Substitutions in a minibinder against a DUF669 domain-containing protein

The target is a DUF669 domain-containing protein from a marine sediment metagenome.

Target sequence: MAKKAAEPAVDFSEGDSLMVDLNDVEDVTFEALPRAIYPCVIAECEFNYSQASSNPMWTLVLEVSDGEYTGRKLYSHLVFAGKGLPITKRQLARIAPELFEGPFDPEDENVIASMLGKNIRAKVTQRKYEGEWTNNVRDLFPAGEEAGFGV

Starting binder sequence: DDEDEALFKKYGFDENSRRLFRKFKKKFEEEIARVLKSGGSTKAVLPDIFQFILHMIDIVNNV

Here is the predicted structure of the unmutated complex.
């Protein structure tokens, strides 16, 4: 019976007596992922308008798919207007070249659904925000190739 | 919910950002429930919730 949890807790499912082995309890951590390139799957793609710039955008939720940090989530956004549009173009050309076959509506449910389940690689850095470390997704690459990640 | 409303007021989330936040928060709650029901580890979920909140604040202010 699986009874391990991420939270420090006494596991009362073990019957009538309280038995706790603290060596089986994993420390709680809120650490950001180390700087690296991570294999990911696109778990979510949500259309929204950015608040600061009012640009149409996708928020991508990426789930790490291999290695020590499997299951962790990362967030990337792709804007469809303004100064960020060339960056969106570059990244989609790598991970979703089929979108270049013709014009599309970024709010179209079929287009959004076509992004789900894609295997990609994410270049991840750390940055400090209001005293806490967080992850930035700096770039997106197709599955299976090393991106020449430096430094 | 009261914590969410305080966050929205503190950082000035507009209606679209609140809707996005609630949608992803619901997905986290469903994942937690699924993991607990299957007896799996929630090890990754707590750090992801924290990073999700920080990411949403960053999107509101900078995107």
């Amino acid at each position: 019976m699986a009874k391990k949890a991420a939270e420090p807790a006494v596991d009362f499912s073990e019957g009538d007596s309280l038995m706790v082995d603290l060596n089986d309890v994993e420390d709680v951590t809120f650490e950001a992922l180390p700087r690296a390139i991570y294999p990911c799957v696109i778990a979510e793609c949500e259309f929204n308008y950015s608040q600061a710039s009012s640009n149409p955008m996708w928020t991508l939720v990426l789930e790490v798919s291999d290695g020590e940090y499997t299951g962790r989530k990362l967030y990337s956004h792709l804007v469809f207007a303004g100064k960020g549009l060339p960056i969106t173009k570059r990244q989609l050309a790598r991970i979703a070249p089929e979108l270049f076959e013709g014009p599309f509506d970024p709010e179209d449910e079929n287009v959004i659904a076509s992004m789900l389940g894609k295997n990609i690689r994410a270049k991840v850095t750390q940055r400090k925000y209001e005293g806490e470390w967080t992850n930035n997704v700096r770039d997106l690459f197709p599955a299976g190739e090393e991106a020449g990640f430096g430094v | 919910d009261d914590e969410d409303e305080a966050l929205f007021k503190k950082y000035g989330f507009d209606e679209n950002s609140r809707r996005l936040f609630r949608k992803f928060k619901k997905k986290f709650e469903e994942e937690i429930a699924r993991v607990l029901k299957s007896g799996g580890s929630t090890k990754a979920v707590l750090p992801d919730i924290f990073q999700f909140i920080l990411h949403m604040i960053d999107i509101v202010n900078n995107v």

All structures and changes in binding described here are computed, not measured.

Variant 1. K23W replaces a lysine in the binder's second helix that forms a salt bridge with target Glu46. Under this substitution, predicted affinity barely moves, so the starting sequence remains the working design. The tryptophan lies against target Glu44 and Glu46, while the salt bridges from binder positions 23 and 27 disappear. Added packing may offset the lost charge pairs.

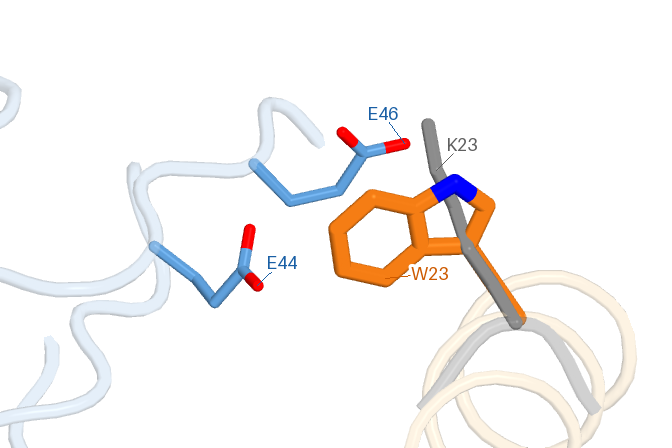
K23W beside target Glu44 and Glu46, with the old side chain gray, the new one orange and target residues blue. The close-ups each come from a single predicted structure, whose polar contacts are dashed; some don't hold up in repeat predictions, and the text doesn't count them.

Variant 2. D14E/F52Y alters binder Asp14, a loop residue whose backbone hydrogen-bonds to target Gln51, and Phe52, which rests on target Tyr75 from the third helix. The result is modelled to bind about as tightly as the working design and is not kept. Both contacts survive, plausibly because one uses the backbone and the other still has an aromatic ring.

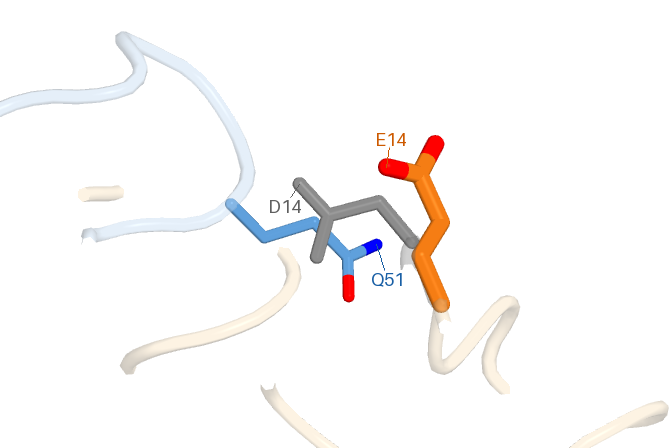
D14E beside target Gln51.

Variant 3. D48Q/N61L changes two residues of the binder's third helix. Asp48 forms a salt bridge with target Arg72 and a hydrogen bond to the Lys73 backbone, while Asn61 hydrogen-bonds to target Tyr129. The pair is expected to leave binding about as it is and is set aside. Gln48 keeps the backbone bond without the salt bridge, and Leu61 only grazes the target, suggesting that neither lost interaction is essential.

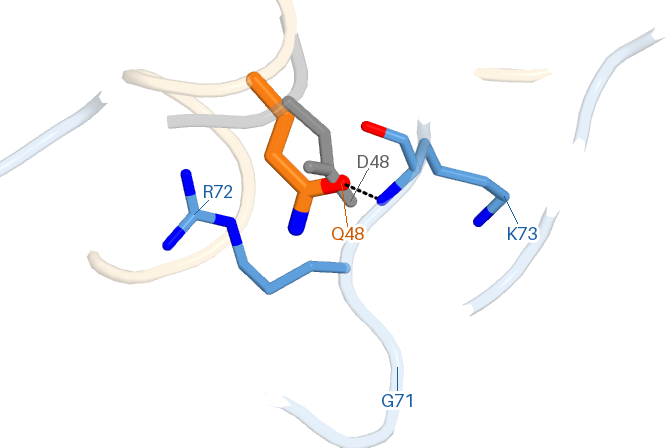
D48Q with target Gly71, Arg72 and Lys73.

Variant 4. F52H puts histidine in place of the binder phenylalanine that rests on target Tyr75. Predicted binding is greatly reduced, and the variant is dropped. No reliable bound arrangement emerges, so there are no new contacts to inspect. A smaller, more polar ring may be a poor partner for this patch.

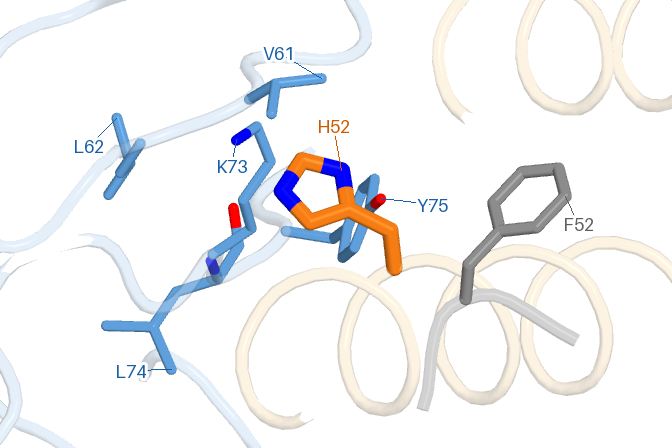
F52H laid onto the earlier pose, near target Val61, Lys73 and Tyr75.

Variant 5. The binder receives Y11D in its first helix, where tyrosine lies against target Glu130 and hydrogen-bonds to it. The computed outcome is a steep decline, and the working design stands. The complex cannot be modelled with confidence. Aspartate probably both removes the ring's contact and brings a repelling negative charge toward the glutamate.

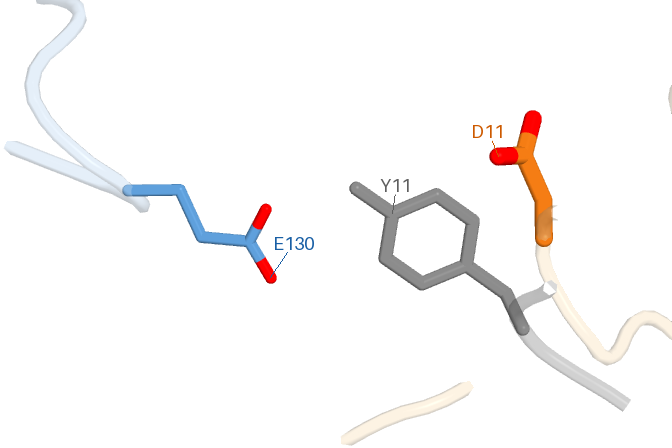
Y11D laid onto the earlier pose, beside target Glu130.

Variant 6. V60A shortens a valine near the binder's C-terminus that touches target Gln51. Predicted affinity moves downward, so valine stays. Alanine hardly reaches the glutamine, and binder Gln51 loses its hydrogen bond to the backbone of target Trp133. The valine's two methyl groups seem to help seat the helix.

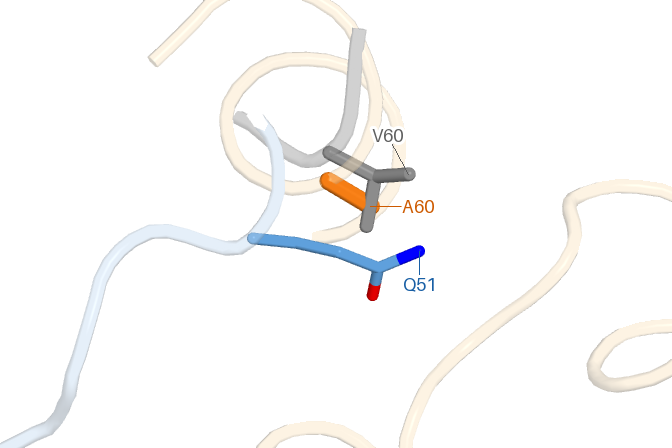
V60A beside target Gln51.

Variant 7. F13Q/D48E changes binder Phe13, a loop residue only brushing target Gln51, and Asp48, which engages target Arg72 and Lys73. This variant is predicted to bind far more loosely than the working design and is discarded. It yields no trustworthy pose. Phe13 might support the binder's own fold, or glutamate might fit poorly, but the two effects cannot be separated.

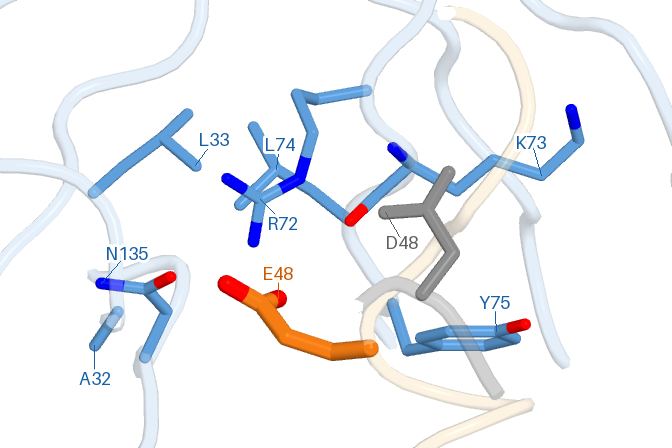
D48E laid onto the earlier pose, near target Arg72, Lys73 and Tyr75.

Variant 8. K27Y replaces the lysine in the binder's second helix that pairs with target Glu44. It is expected to leave binding essentially unchanged and is not adopted. Tyrosine lies against target Glu44 and Lys73, and other contacts come and go across the interface. As at position 23, aromatic packing appears able to stand in for a salt bridge.

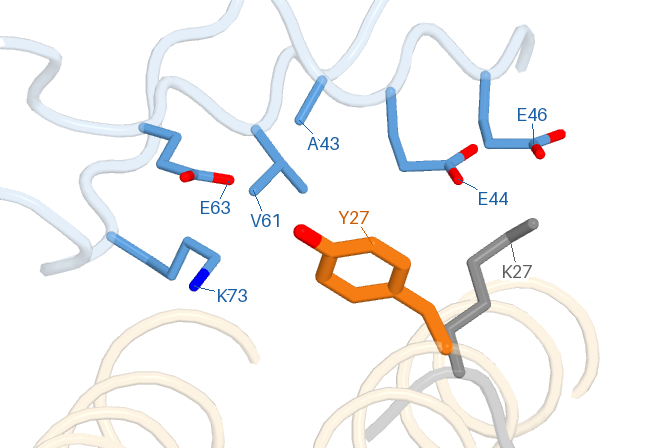
K27Y with nearby target residues, including Glu44 and Lys73.

Variant 9. F50H changes a phenylalanine in the binder's third helix that contacts target Phe30 and Glu132. Modelled binding is greatly improved, and this variant becomes the working design. Histidine stays against Glu132 and now hydrogen-bonds to it. The likely reason is that its ring can donate a hydrogen bond to the carboxylate, which phenylalanine can only cover.

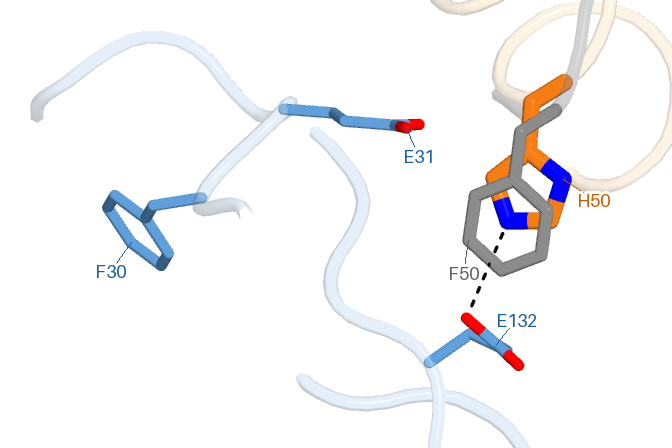
F50H with target Phe30, Glu31 and Glu132.

Variant 10. N16T/D58E is made on the design carrying His50. There, binder Asn16, in the second helix, makes a backbone hydrogen bond to target Asn48, and Asp58 pairs with target Arg127. The predicted outcome is a decline, and neither substitution is kept. Glu58 preserves the salt bridge, but Thr16 loses the hydrogen bond and binder Leu20 leaves Asn48. This points toward position 16 without isolating it.

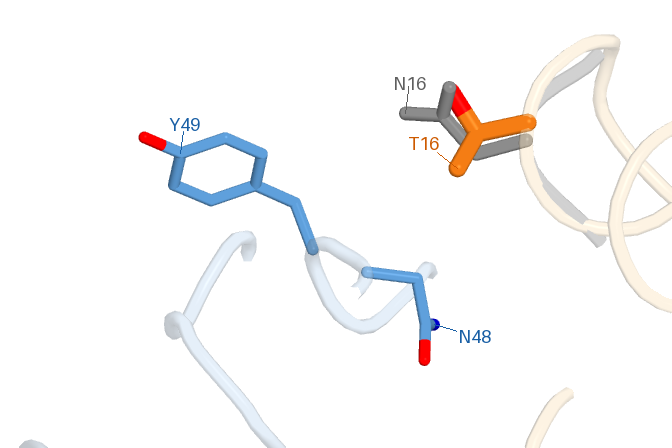
N16T beside target Asn48 and Tyr49.

Variant 11. D48Y/H55S alters binder Asp48, now paired with both target Arg72 and Lys73, and His55, which lies against target Tyr75 and Ser76. Computed affinity falls sharply, and the pair is rejected. The binder shifts: Tyr48 meets target Phe30, Lys73 and Tyr75, Ser55 hydrogen-bonds to target His77, and binder Phe24 leaves target Glu44 and Glu46. Adding bulk at one site while removing it at another may unseat the helix.

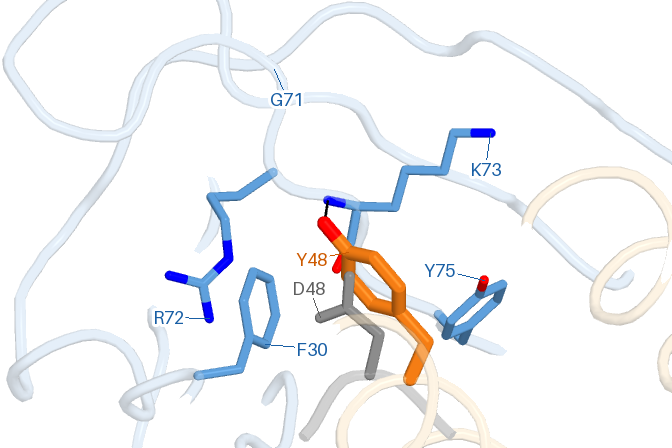
D48Y near target Phe30, Arg72, Lys73 and Tyr75, with the old binder laid onto the new pose.

Variant 12. N61D adds a negative charge at binder Asn61, which only skims target Tyr129 in the working design. The variant is modelled as about equally tight and is not carried forward. Aspartate merely brushes target Ala52, so the position is probably too peripheral for the charge to matter.

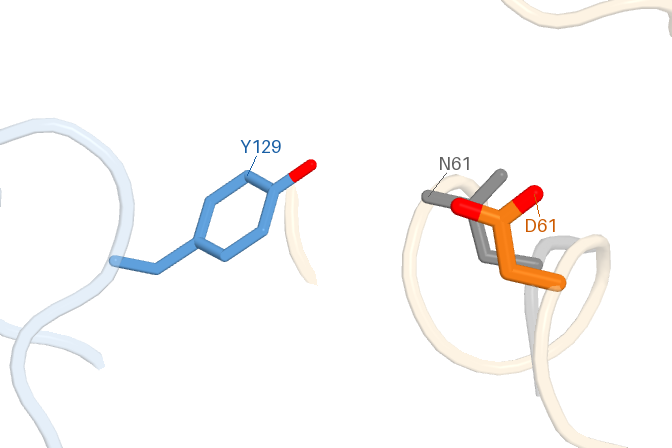
N61D near target Tyr129.

Variant 13. N16L replaces the binder asparagine whose backbone bonds to target Asn48. It is expected to weaken binding, so asparagine stays. Leucine rests on target Tyr49, but the hydrogen bond is gone and binder Ile59 loses contact with target His77. Both losses also occur in variant 10, suggesting that asparagine helps position the backbone here.

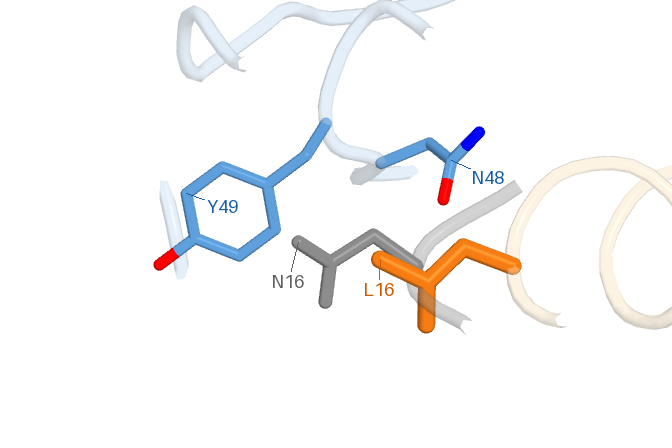
N16L beside target Asn48 and Tyr49.

Variant 14. G12T/Q51V changes binder Gly12, a loop residue whose backbone bonds to target Gln51, and the binder's own Gln51, which hydrogen-bonds to target Thr134 and the backbones of Trp133 and Asn135. Predicted binding is much reduced, and the variant is dropped. Thr12 keeps its bond, whereas Val51 retains only contact with target Tyr75. Losing the amide's network is the likeliest cause, though threonine could also strain the loop.

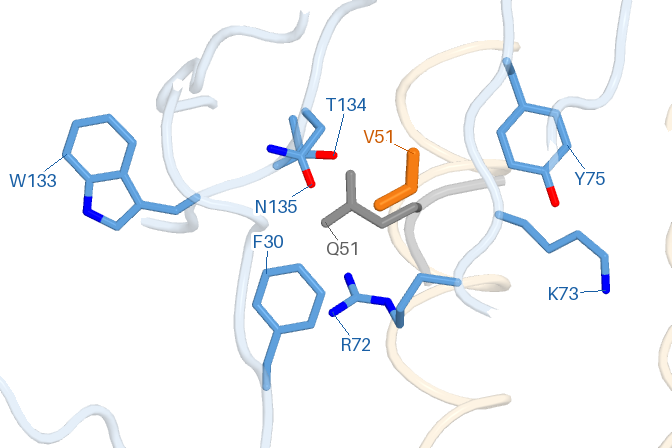
Q51V with target Tyr75, Trp133, Thr134 and Asn135.

Variant 15. F24M/F52L replaces two binder rings: Phe24, which spans target Glu44, Glu46, Thr59 and Val61 from the second helix, and Phe52, on target Tyr75. The computed outcome is a large decline, and the working design is retained. Met24 reaches target Thr59 and Tyr75, and Leu52 still touches Tyr75, but the pose moves and binder Asp48 loses several contacts. Hydrophobicity alone seems insufficient, perhaps because flat rings fit these strands better.

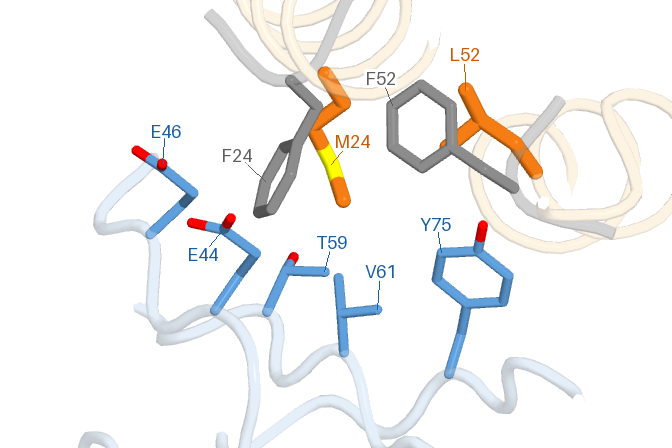
F24M/F52L with target Glu44, Glu46, Thr59, Val61 and Tyr75.

Variant 16. P47I/D48Q alters neighbors in the binder's third helix: Pro47, which grazes target Glu31 and Arg72, and Asp48, which pairs with Arg72 and Lys73. Predicted affinity moves downward, and neither is kept. Ile47 adds little contact, and Gln48 loses both salt bridges and the bond to the Lys73 backbone. Since variant 3 tolerates Gln48, the cost may come from losing proline, or from the aspartate mattering more in this working design.

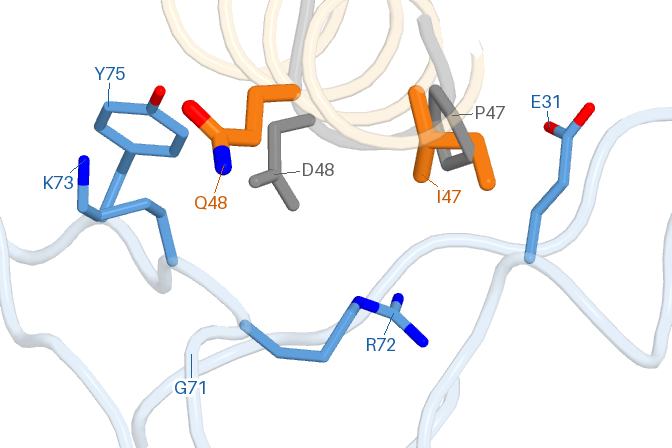
P47I/D48Q near target Glu31, Arg72, Lys73 and Tyr75.

Variant 17. F24R/F52S makes polar substitutions at binder Phe24, which covers target Glu44, Glu46, Thr59 and Val61, and Phe52, on target Tyr75. The result is a looser binder in the model and is set aside. Both new residues touch only Tyr75, and arginine pairs with neither glutamate. Lost packing probably costs binding, though the contacts do not explain why the decline is smaller than in variant 15.

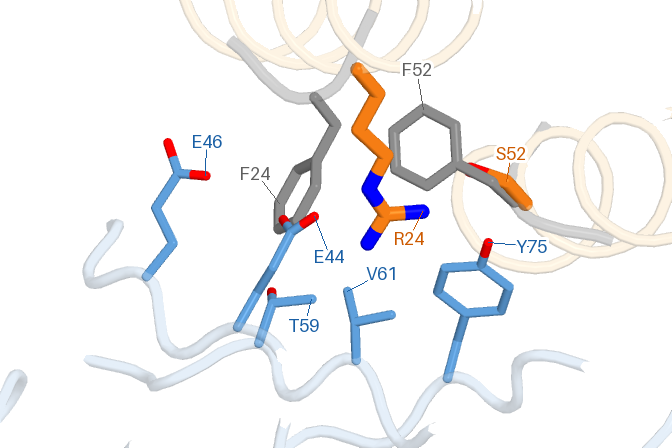
F24R/F52S with target Glu44, Glu46, Thr59, Val61 and Tyr75.

Variant 18. H55F/N61H changes binder His55, which lies against target Tyr75 and Ser76, and Asn61, at the fringe near target Tyr129. The pair is expected to improve binding and becomes the working design. Phe55 keeps both contacts and adds target Thr59, while His61 only skims target Ala52 and Tyr129. Broader nonpolar packing at 55 is a plausible explanation, but neither substitution is tested alone.

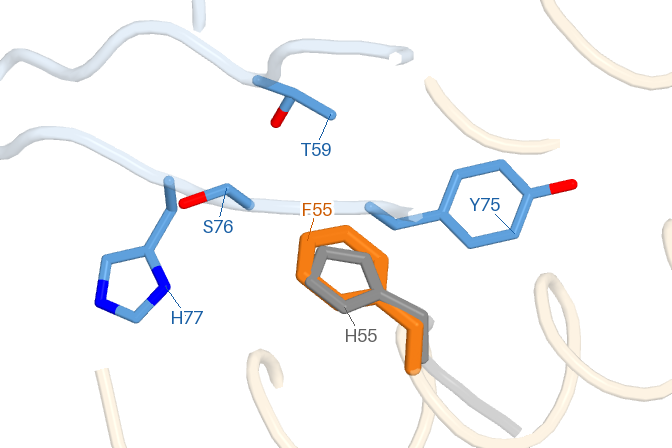
H55F with target Thr59, Tyr75, Ser76 and His77.

The best design overall carries F50H/H55F/N61H. It has a confidently modelled interface and is predicted to bind far better than the starting design.

Final binder sequence: DDEDEALFKKYGFDENSRRLFRKFKKKFEEEIARVLKSGGSTKAVLPDIHQFILFMIDIVHNV

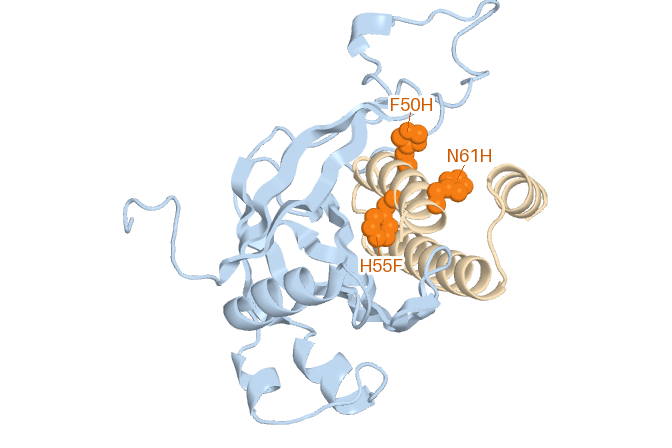
The final complex, with the target pale blue, the binder pale orange and side chains that differ from the start as orange spheres.

The predictions favor a binder that covers the target's strands around Thr59, Val61 and Tyr75 with aromatic rings. Phenylalanine at binder positions 24, 52 and 55 serves this role, and tyrosine appears tolerated at 52. Beside this patch they favor polar partners: histidine at 50 for target Glu132, the clearest single gain, and glutamine at 51 for target Trp133, Thr134 and Asn135. They also favor keeping binder Tyr11 against target Glu130, Asn16 by target Asn48 and Val60 on target Gln51. Pro47 and Asp48, near target Arg72 and Lys73, are safest retained, although that evidence comes only from paired substitutions.

Binder positions 23 and 27 accept a large aromatic residue in place of lysine, and 61 accepts varied chemistry. The predictions argue against aspartate facing target Glu130, histidine at binder position 52, shrinking Val60, and removing the rings at 24 and 52 together. Nonpolar replacements for the binder's hydrogen-bonding Asn16 and Gln51 are also best avoided.